# Substitutions in a minibinder directed at HisH

The target was the imidazole glycerol phosphate synthase subunit HisH from Chromatiaceae.

Target sequence: MLSGLKMDRRIGVIDLGVGNFSSVVNLIRRLGANAELLSLECDLEEFDLVILPGVGAFDTAMQIINSSSLRQRLEAYVSLPGNVFVGICLGMQILSNGSEEGKLDGLGMIPGYVKKFNFTGCDTKLPVPHMGWNRVEFKQLPFSENWDEPGRFYFVHSYHFECDEEYILSKTVYGSSFISAVRNKNIFGFQFHPEKSGKNGMALFKSVLELSCV

Starting binder sequence: GIEDLDLSEEDKATYREAVELFVRVYKERGVNSDEQLRQGFKAHFGDLPPDEFAALYAEMMRQYRAQ

The predicted pose of the binder on its target:
């Protein structure tokens, strides 16, 4: 065993409701690991890595989380340094303190605020939402296998995360620079969809899985 | 078209999804000019390799005008 004490890593993917979580499960399985789709009531304590993908409205996701014991269990989960938590797309945005999209507070796990793209004062009139493939410039790990060339990832979002520099994991340019990934210790957020980004998404999640073994 | 690209089925599925989203968003905005569709599509996807862009553009126009 080259990477740790046990080969069996338990990876949970939280299903907040209607969405395509199968792509995230399939990505993890293609990397040689098992993923379990978790209900809102499932215990998180046994999982080495928990992933919260999300689509839809900020407040809808936060209402689901707040109306169950999930918020409290997530807070307990991330308090243990050996646990790794990842939010994807909407799942990244709810790590913040809040969003212009909604009225509810976020999880507050990564201090920051989510704002809508606004190009009305710009010479270049870029469309909103930002949709398509765009380059991601990681500041450090976990994207070690492609550090010579920035990888392209699939984006679809109208809002972007703002936070202090200490939490920034990557930036992307769409008109101006915006934050495309964040980190606070064992908590990660990705605005793009690694599960829809081909080999670059696989390489990123391989690095995330390797972190969860340490 | 998209089906003829030398890409995995997963990548082709993502391309189809991106085209469907573009069509939905632009129809909701009431865009009906071919030039406006072309400019909008180029703004989102213009950095793709030329053969991939062309395949997506053709599929977008087909979906947009099929109604």
């Amino acid at each position: 065993m080259l990477s740790g004490l046990k080969m069996d890593r338990r990876i949970g993917v939280i299903d907040l409701g209607v969405g395509n979580f199968s792509s995230v499960v399939n990505l993890i399985r293609r990397l040689g690991a098992n993923a379990e789709l978790l209900s809102l009531e499932c215990d998180l304590e046994e999982f080495d890595l928990v992933i919260l993908p999300g689509v839809g409205a900020f407040d809808t996701a936060m209402q689901i989380i707040n109306s169950s014991s999930l918020r409290q269990r997530l807070e307990a989960y991330v308090s243990l340094p050996g646990n790794v938590f990842v939010g994807i797309c909407l799942g990244m945005q709810i790590l913040s303190n809040g969003s212009e999209e909604g009225k509810l507070d976020g999880l507050g796990m990564i201090p920051g605020y989510v704002k809508k793209f606004n190009f009305t004062g710009c010479d270049t009139k870029l469309p909103v939402p930002h949709m398509g493939w765009n380059r991601v410039e990681f500041k450090q790990l976990p994207f070690s296998e492609n550090w010579d060339e920035p990888g392209r990832f699939y984006f679809v979002h109208s809002y972007h995360f703002e936070c202090d520099e200490e939490y920034i994991l990557s930036k992307t340019v769409y008109g101006s620079s915006f934050i495309s990934a964040v980190r606070n210790k064992n908590i990660f957020g990705f605005q793009f969809h690694p599960e829809k980004s081909g080999k670059n998404g696989m390489a990123l999640f391989k690095s995330v899985l390797e972190l969860s073994c340490v | 078209g998209i089906e003829d690209l030398d890409l995995s089925e997963e990548d082709k599925a993502t391309y189809r999804e991106a085209v469907e989203l573009f069509v939905r968003v632009y129809k909701e905005r009431g865009v009906n000019s071919d030039e406006q569709l072309r400019q909008g599509f180029k703004a989102h996807f213009g950095d793709l390799p030329p053969d991939e862009f062309a395949a997506l553009y053709a599929e977008m126009m087909r979906q947009y005008r099929a109604q």

Every structure and every effect on binding described here came from computation, not from experiment.

Variant 1. The Asp47 to Leu variant was predicted to be a stronger binder than the starting design. In its binder loop, Asp47 had made no lasting contact, whereas Leu rested against target Asn134, Arg135 and Arg152, probably covering their nonpolar portions. Elsewhere, binder Glu10 gained a hydrogen bond to target Asn26, and binder Phe22 met target Met131 while binder Phe45 left it. The variant became the incumbent, the best design so far and the basis for further substitution.

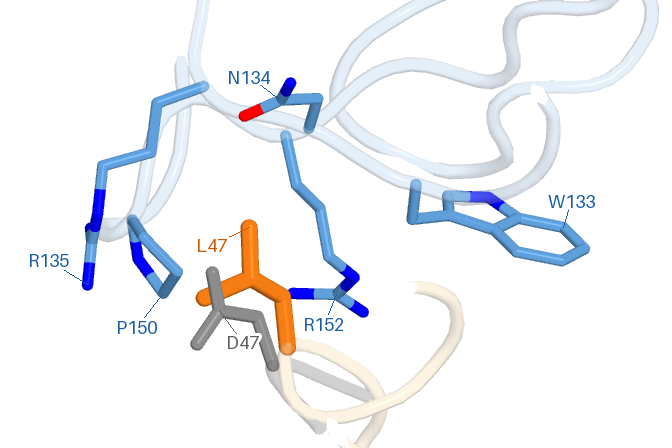
Asp47 to Leu, with the earlier binder superimposed on the new pose, the old side chain gray, the new one orange, and target Trp133, Asn134, Arg135, Pro150 and Arg152 blue. These views use one predicted model apiece and draw its polar contacts as dashes; the text counts only contacts that most of the models share.

Variant 2. Lys27 to Ala appeared inconsequential for predicted binding. Neither side chain at this position in the binder's first helix engaged the target consistently, so shortening it and removing its charge presumably took nothing from the interface. Lys27 was retained.

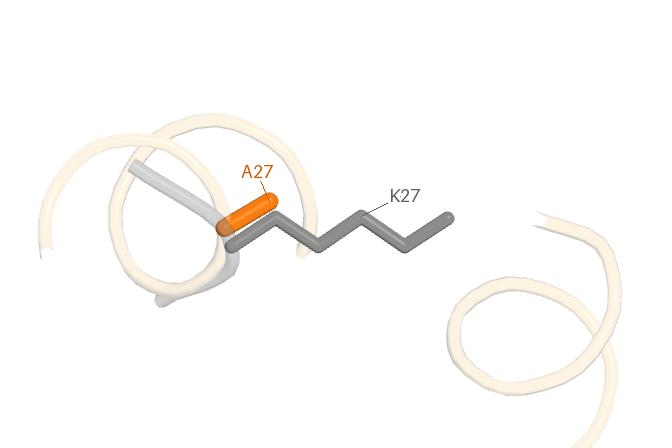
Lys27 to Ala, with no target residue near enough to be drawn.

Variant 3. Introduced into the incumbent, Phe45 to Met produced a gain in predicted binding. Both residues lay against target Trp133 from the binder's second helix. With Met, binder Glu17 also touched and hydrogen-bonded to target Tyr154, and binder Val25 reached target Pro127. A flexible hydrophobic chain may have let the helices settle more closely than the rigid ring had allowed. The design carrying Met45 and Leu47 became the incumbent.

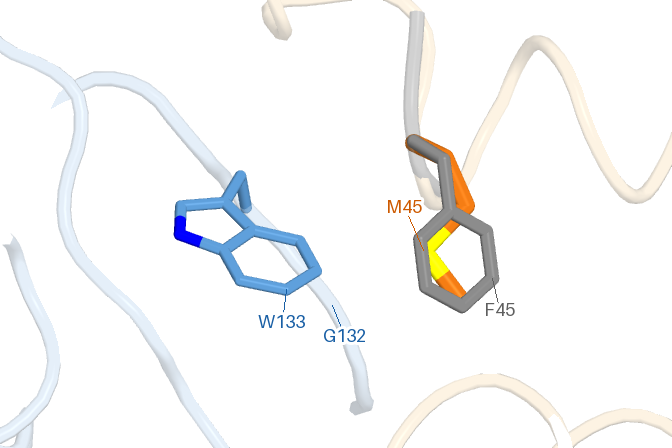
Phe45 to Met beside target Gly132 and Trp133.

Variant 4. The His44 to Tyr variant was modelled as a far weaker binder than the incumbent. From the second helix, His44 had contacted target Pro127, Met131 and Tyr174 and formed a hydrogen bond to the Met131 backbone. Tyr preserved the packing and a main-chain bond with target Trp133, but hydrogen-bonded to Tyr174 in place of Met131. The first helix also lost contacts, including the bond from binder Arg29 to the backbone of target Lys125. The longer phenol probably could not reproduce the imidazole's bonding geometry, and His44 was kept.

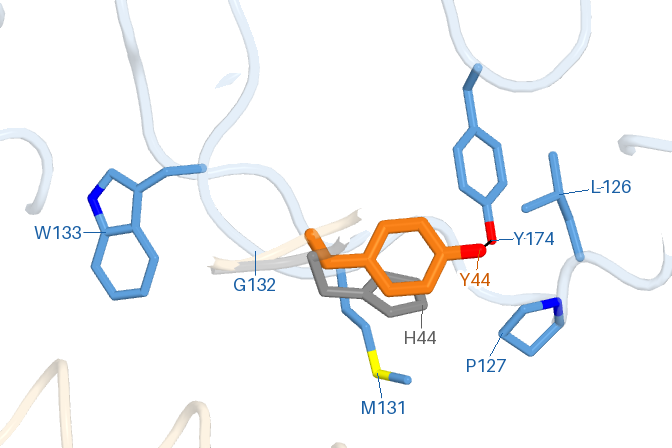
His44 to Tyr among target Pro127, Met131, Trp133 and Tyr174.

Variant 5. Leu47 to Ser appeared highly detrimental to predicted binding. In the incumbent, this loop leucine spanned target Trp133, Asn134, Arg135, Pro150 and Arg152. Ser touched Arg152 and hydrogen-bonded to the Trp133 backbone, but that bond apparently did not repay the lost nonpolar coverage. The substitution was discarded.

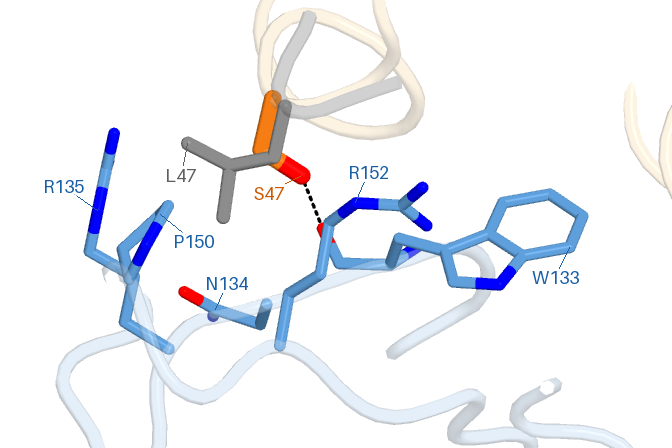
Leu47 to Ser with target Trp133, Asn134, Arg135, Pro150 and Arg152.

Variant 6. Made in the incumbent, Tyr15 to Phe produced essentially no net change in computed binding. Either ring leaned on target Trp133 from the first helix, suggesting that the hydroxyl contributed little. Binder Val25 lost contact with target Pro127 at no evident cost. Tyr15 stayed.

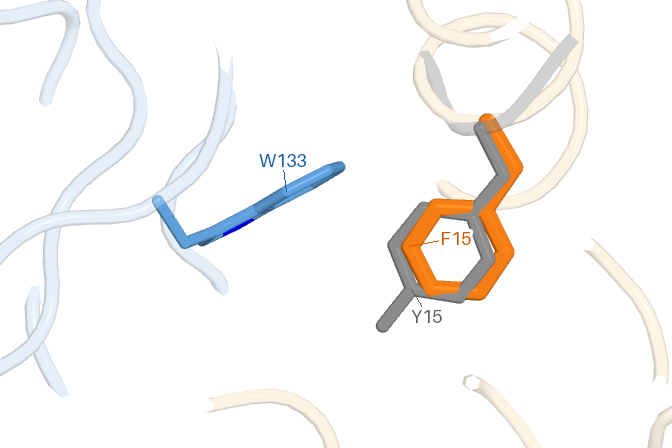
Tyr15 to Phe next to target Trp133.

Variant 7. The Leu48 to Met variant was predicted to bind more weakly than the incumbent. Both loop residues contacted target Trp133, so the contacts did not explain the loss. Branched Leu may simply have fitted the indole ring better at this position, and it was retained.

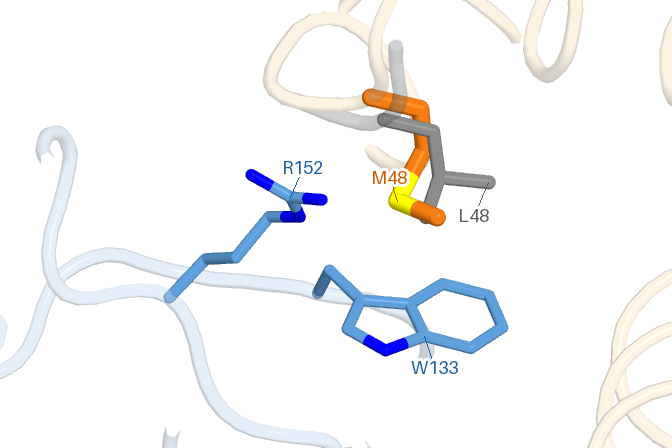
Leu48 to Met near target Trp133 and Arg152.

Variant 8. Leu47 to Asp, which restored the starting loop residue, appeared severely detrimental to modelled binding. This time Asp formed a salt bridge with target Arg135, but it gave up the rest of the patch that Leu had covered, and some first-helix packing was lost too. Despite its arginines, the patch seemed to reward hydrophobic coverage over complementary charge. Leu47 remained.

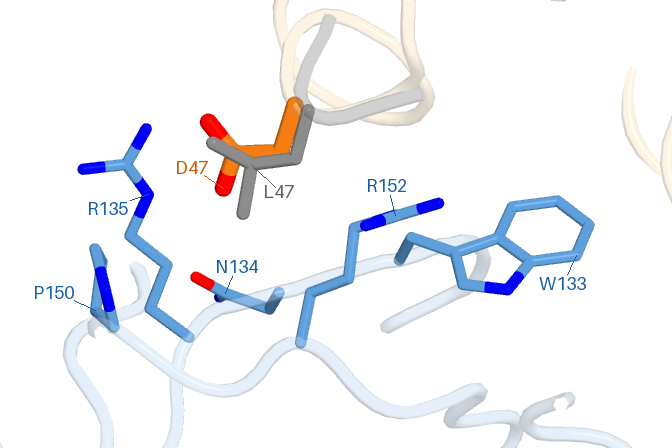
Leu47 to Asp with target Trp133, Asn134, Arg135, Pro150 and Arg152.

Variant 9. Introduced into the incumbent, Thr14 to Asp produced a large loss in predicted binding. Thr14, in the first helix, had nestled against target Trp133, Tyr154 and Lys196. Asp formed a salt bridge with Lys196 but left the aromatic rings, and binder Glu17 lost its hold on Tyr154. A carboxylate, which is costly to withdraw from water, probably suited this aromatic surface less than the methyl-bearing Thr did. The incumbent was unchanged.

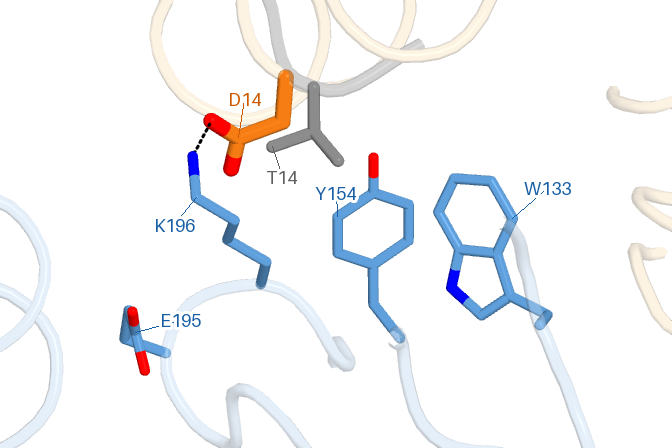
Thr14 to Asp among target Trp133, Tyr154, Glu195 and Lys196.

Variant 10. The Glu10 to Gly variant was little different from the incumbent in predicted binding. Removing this first-helix side chain eliminated its packing and hydrogen bond with target Asn26, and binder Val25 parted from target Pro127. These interactions apparently had little net value. Glu10 was kept.

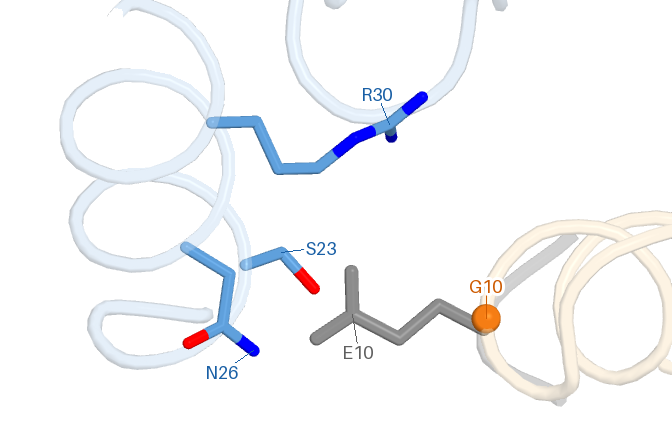
Glu10 to Gly near target Ser23, Asn26 and Arg30.

Variant 11. Pro49 to Ile appeared detrimental to computed binding. The loop proline had rested on target Arg152, which Ile only grazed, and binder Val25 again lost target Pro127. Beyond its own contact, the rigid proline may have helped position the neighboring binder Leu47 and Leu48. The substitution was not adopted.

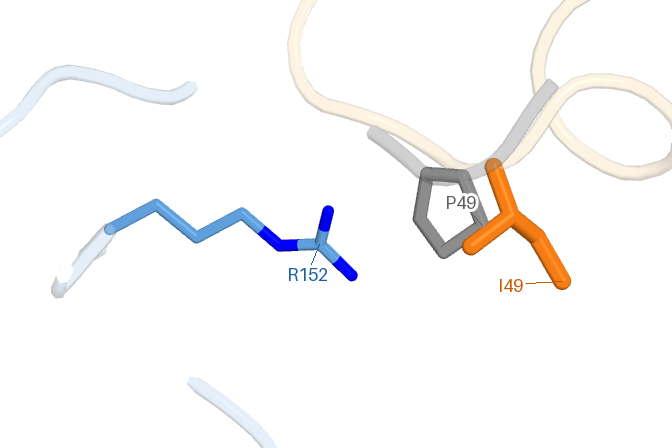
Pro49 to Ile beside target Arg152.

Variant 12. Placed in the incumbent, Ala43 to Ile produced a gain in modelled binding. Ala43, in the second helix, had no persistent target contact in the incumbent, whereas Ile reached target Leu126. Pairing these aliphatic side chains probably buried additional nonpolar surface, and the other contacts were undisturbed. Ile43 joined Met45 and Leu47 in the new incumbent.

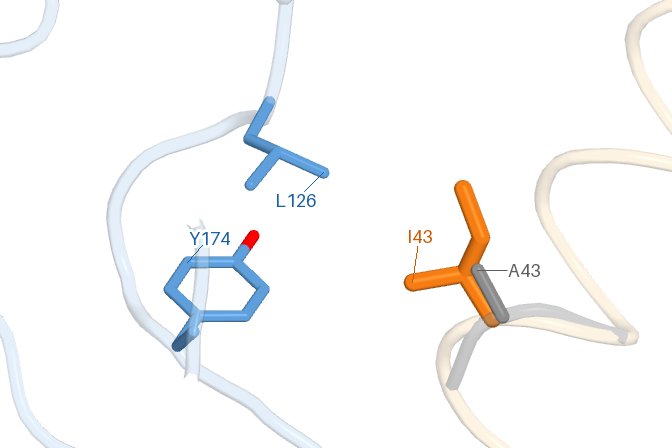
Ala43 to Ile with target Leu126 and Tyr174.

Variant 13. The Leu47 to His variant was predicted to be a weaker binder than the incumbent. His preserved the loop's contacts with target Trp133, Asn134 and Arg135 and hydrogen-bonded to Asn134 and Arg135, but did not reach target Arg152. Contacts also shifted elsewhere, with binder Ile43 gaining target Pro127 and binder Tyr26 losing it. As with Ser and Asp, polar bonds seemed an inadequate replacement for aliphatic packing, and Leu47 stayed.

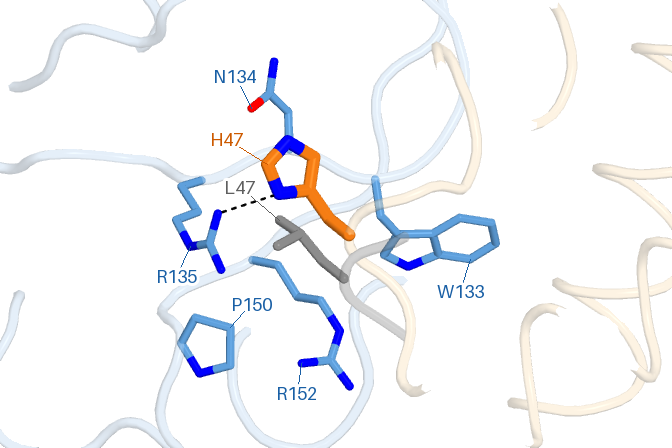
Leu47 to His with target Trp133, Asn134, Arg135, Pro150 and Arg152.

Variant 14. His44 to Met appeared strongly detrimental to predicted binding. From the second helix, Met lay against target Met131 and Gly132 and kept the main-chain bond with target Trp133. It lost contact with target Pro127 and Tyr174 and the hydrogen bond to the Met131 backbone, while binder Phe22 and Tyr26 also lost packing. Both Tyr and Met had forfeited that hydrogen bond, which suggested that it mattered, although neither variant isolated it. His44 was retained.

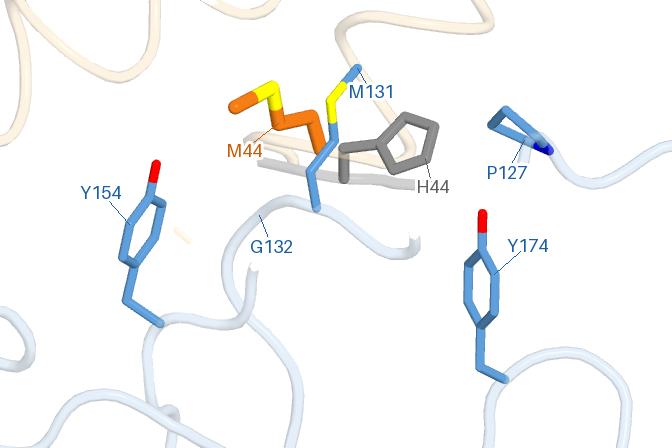
His44 to Met among target Pro127, Met131, Gly132, Tyr154 and Tyr174.

Variant 15. Introduced into the incumbent, Glu10 to His produced no appreciable change in predicted binding. This first-helix position exchanged its contacts with target Asn26 for a hydrogen bond to the backbone of target Glu195. Together with the Gly variant, the result pointed to a tolerant site. The incumbent stood.

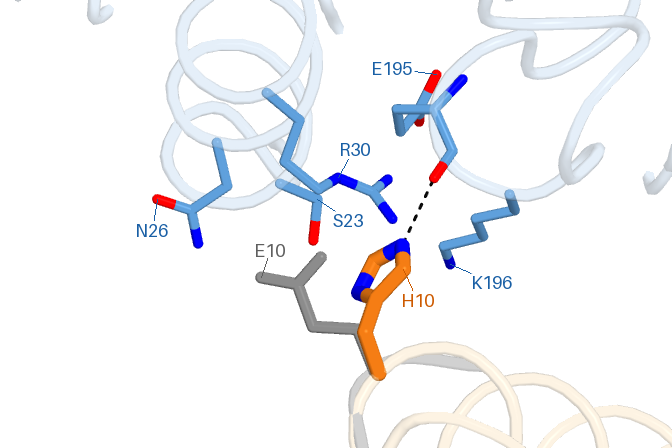
Glu10 to His near target Ser23, Asn26, Arg30, Glu195 and Lys196.

Variant 16. The Leu47 to Tyr variant was computed to bind more weakly than the incumbent. Tyr touched every target residue that the loop leucine had, and Pro150 as well, so the contacts alone did not account for the loss. A flat ring with a polar tip may have matched the patch less well than compact Leu, which was kept.

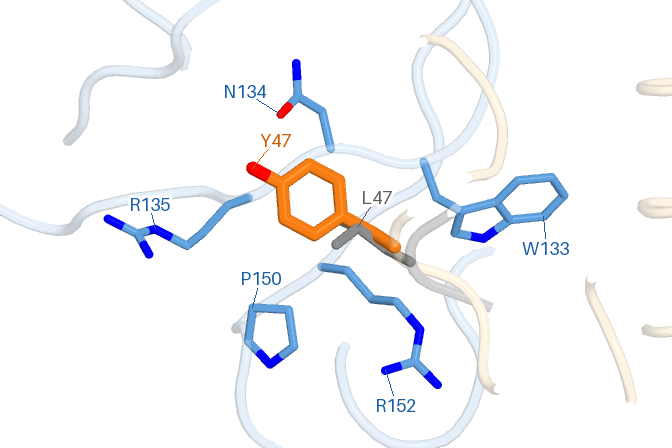
Leu47 to Tyr with target Trp133, Asn134, Arg135, Pro150 and Arg152.

The best design overall combined Ala43 to Ile, Phe45 to Met and Asp47 to Leu. It was predicted to bind far more strongly than the starting design, and its interface was modelled with confidence.

Final binder sequence: GIEDLDLSEEDKATYREAVELFVRVYKERGVNSDEQLRQGFKIHMGLLPPDEFAALYAEMMRQYRAQ

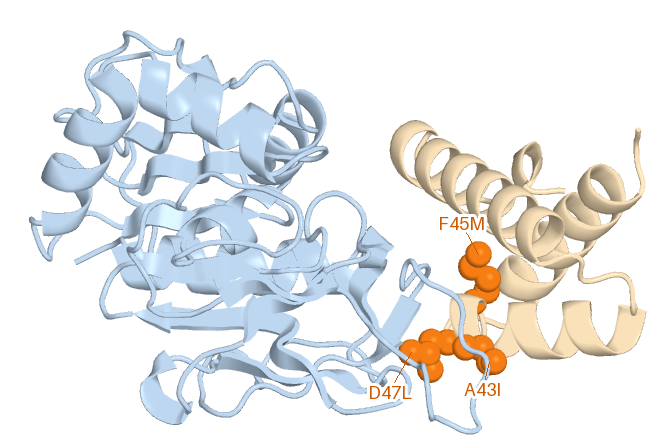
The whole final complex, with the target pale blue, the binder pale orange, and the substituted side chains Ile43, Met45 and Leu47 as orange spheres.

Overall, the predictions favored a binder that surrounded target Trp133 with largely nonpolar side chains, supplied here by Thr14, Tyr15, Ala18, Met45, Leu47 and Leu48. Met was preferred to Phe at binder position 45, Leu to Met at 48, and Thr to Asp at 14, while Tyr and Phe served about equally at 15. Position 47 called for a medium-sized aliphatic side chain across target Asn134, Arg135 and Arg152, with Pro preferred to Ile nearby at binder position 49.

Along the target loop from Leu126 to Met131, the predictions favored a hydrophobic residue at binder position 43 long enough to reach Leu126, and His at 44, hydrogen-bonded to the Met131 backbone. Binder Leu21, Phe22, Val25, Tyr26 and Arg29 also lined this loop, and binder Glu17 formed a salt bridge with target Lys196, but these residues, like Ala18, were not varied. Binder positions 10 and 27 tolerated the substitutions tried. The changes to avoid, according to the predictions, were replacing His44, putting a ring at position 47, and trading nonpolar packing at 14 or 47 for a salt bridge or hydrogen bond.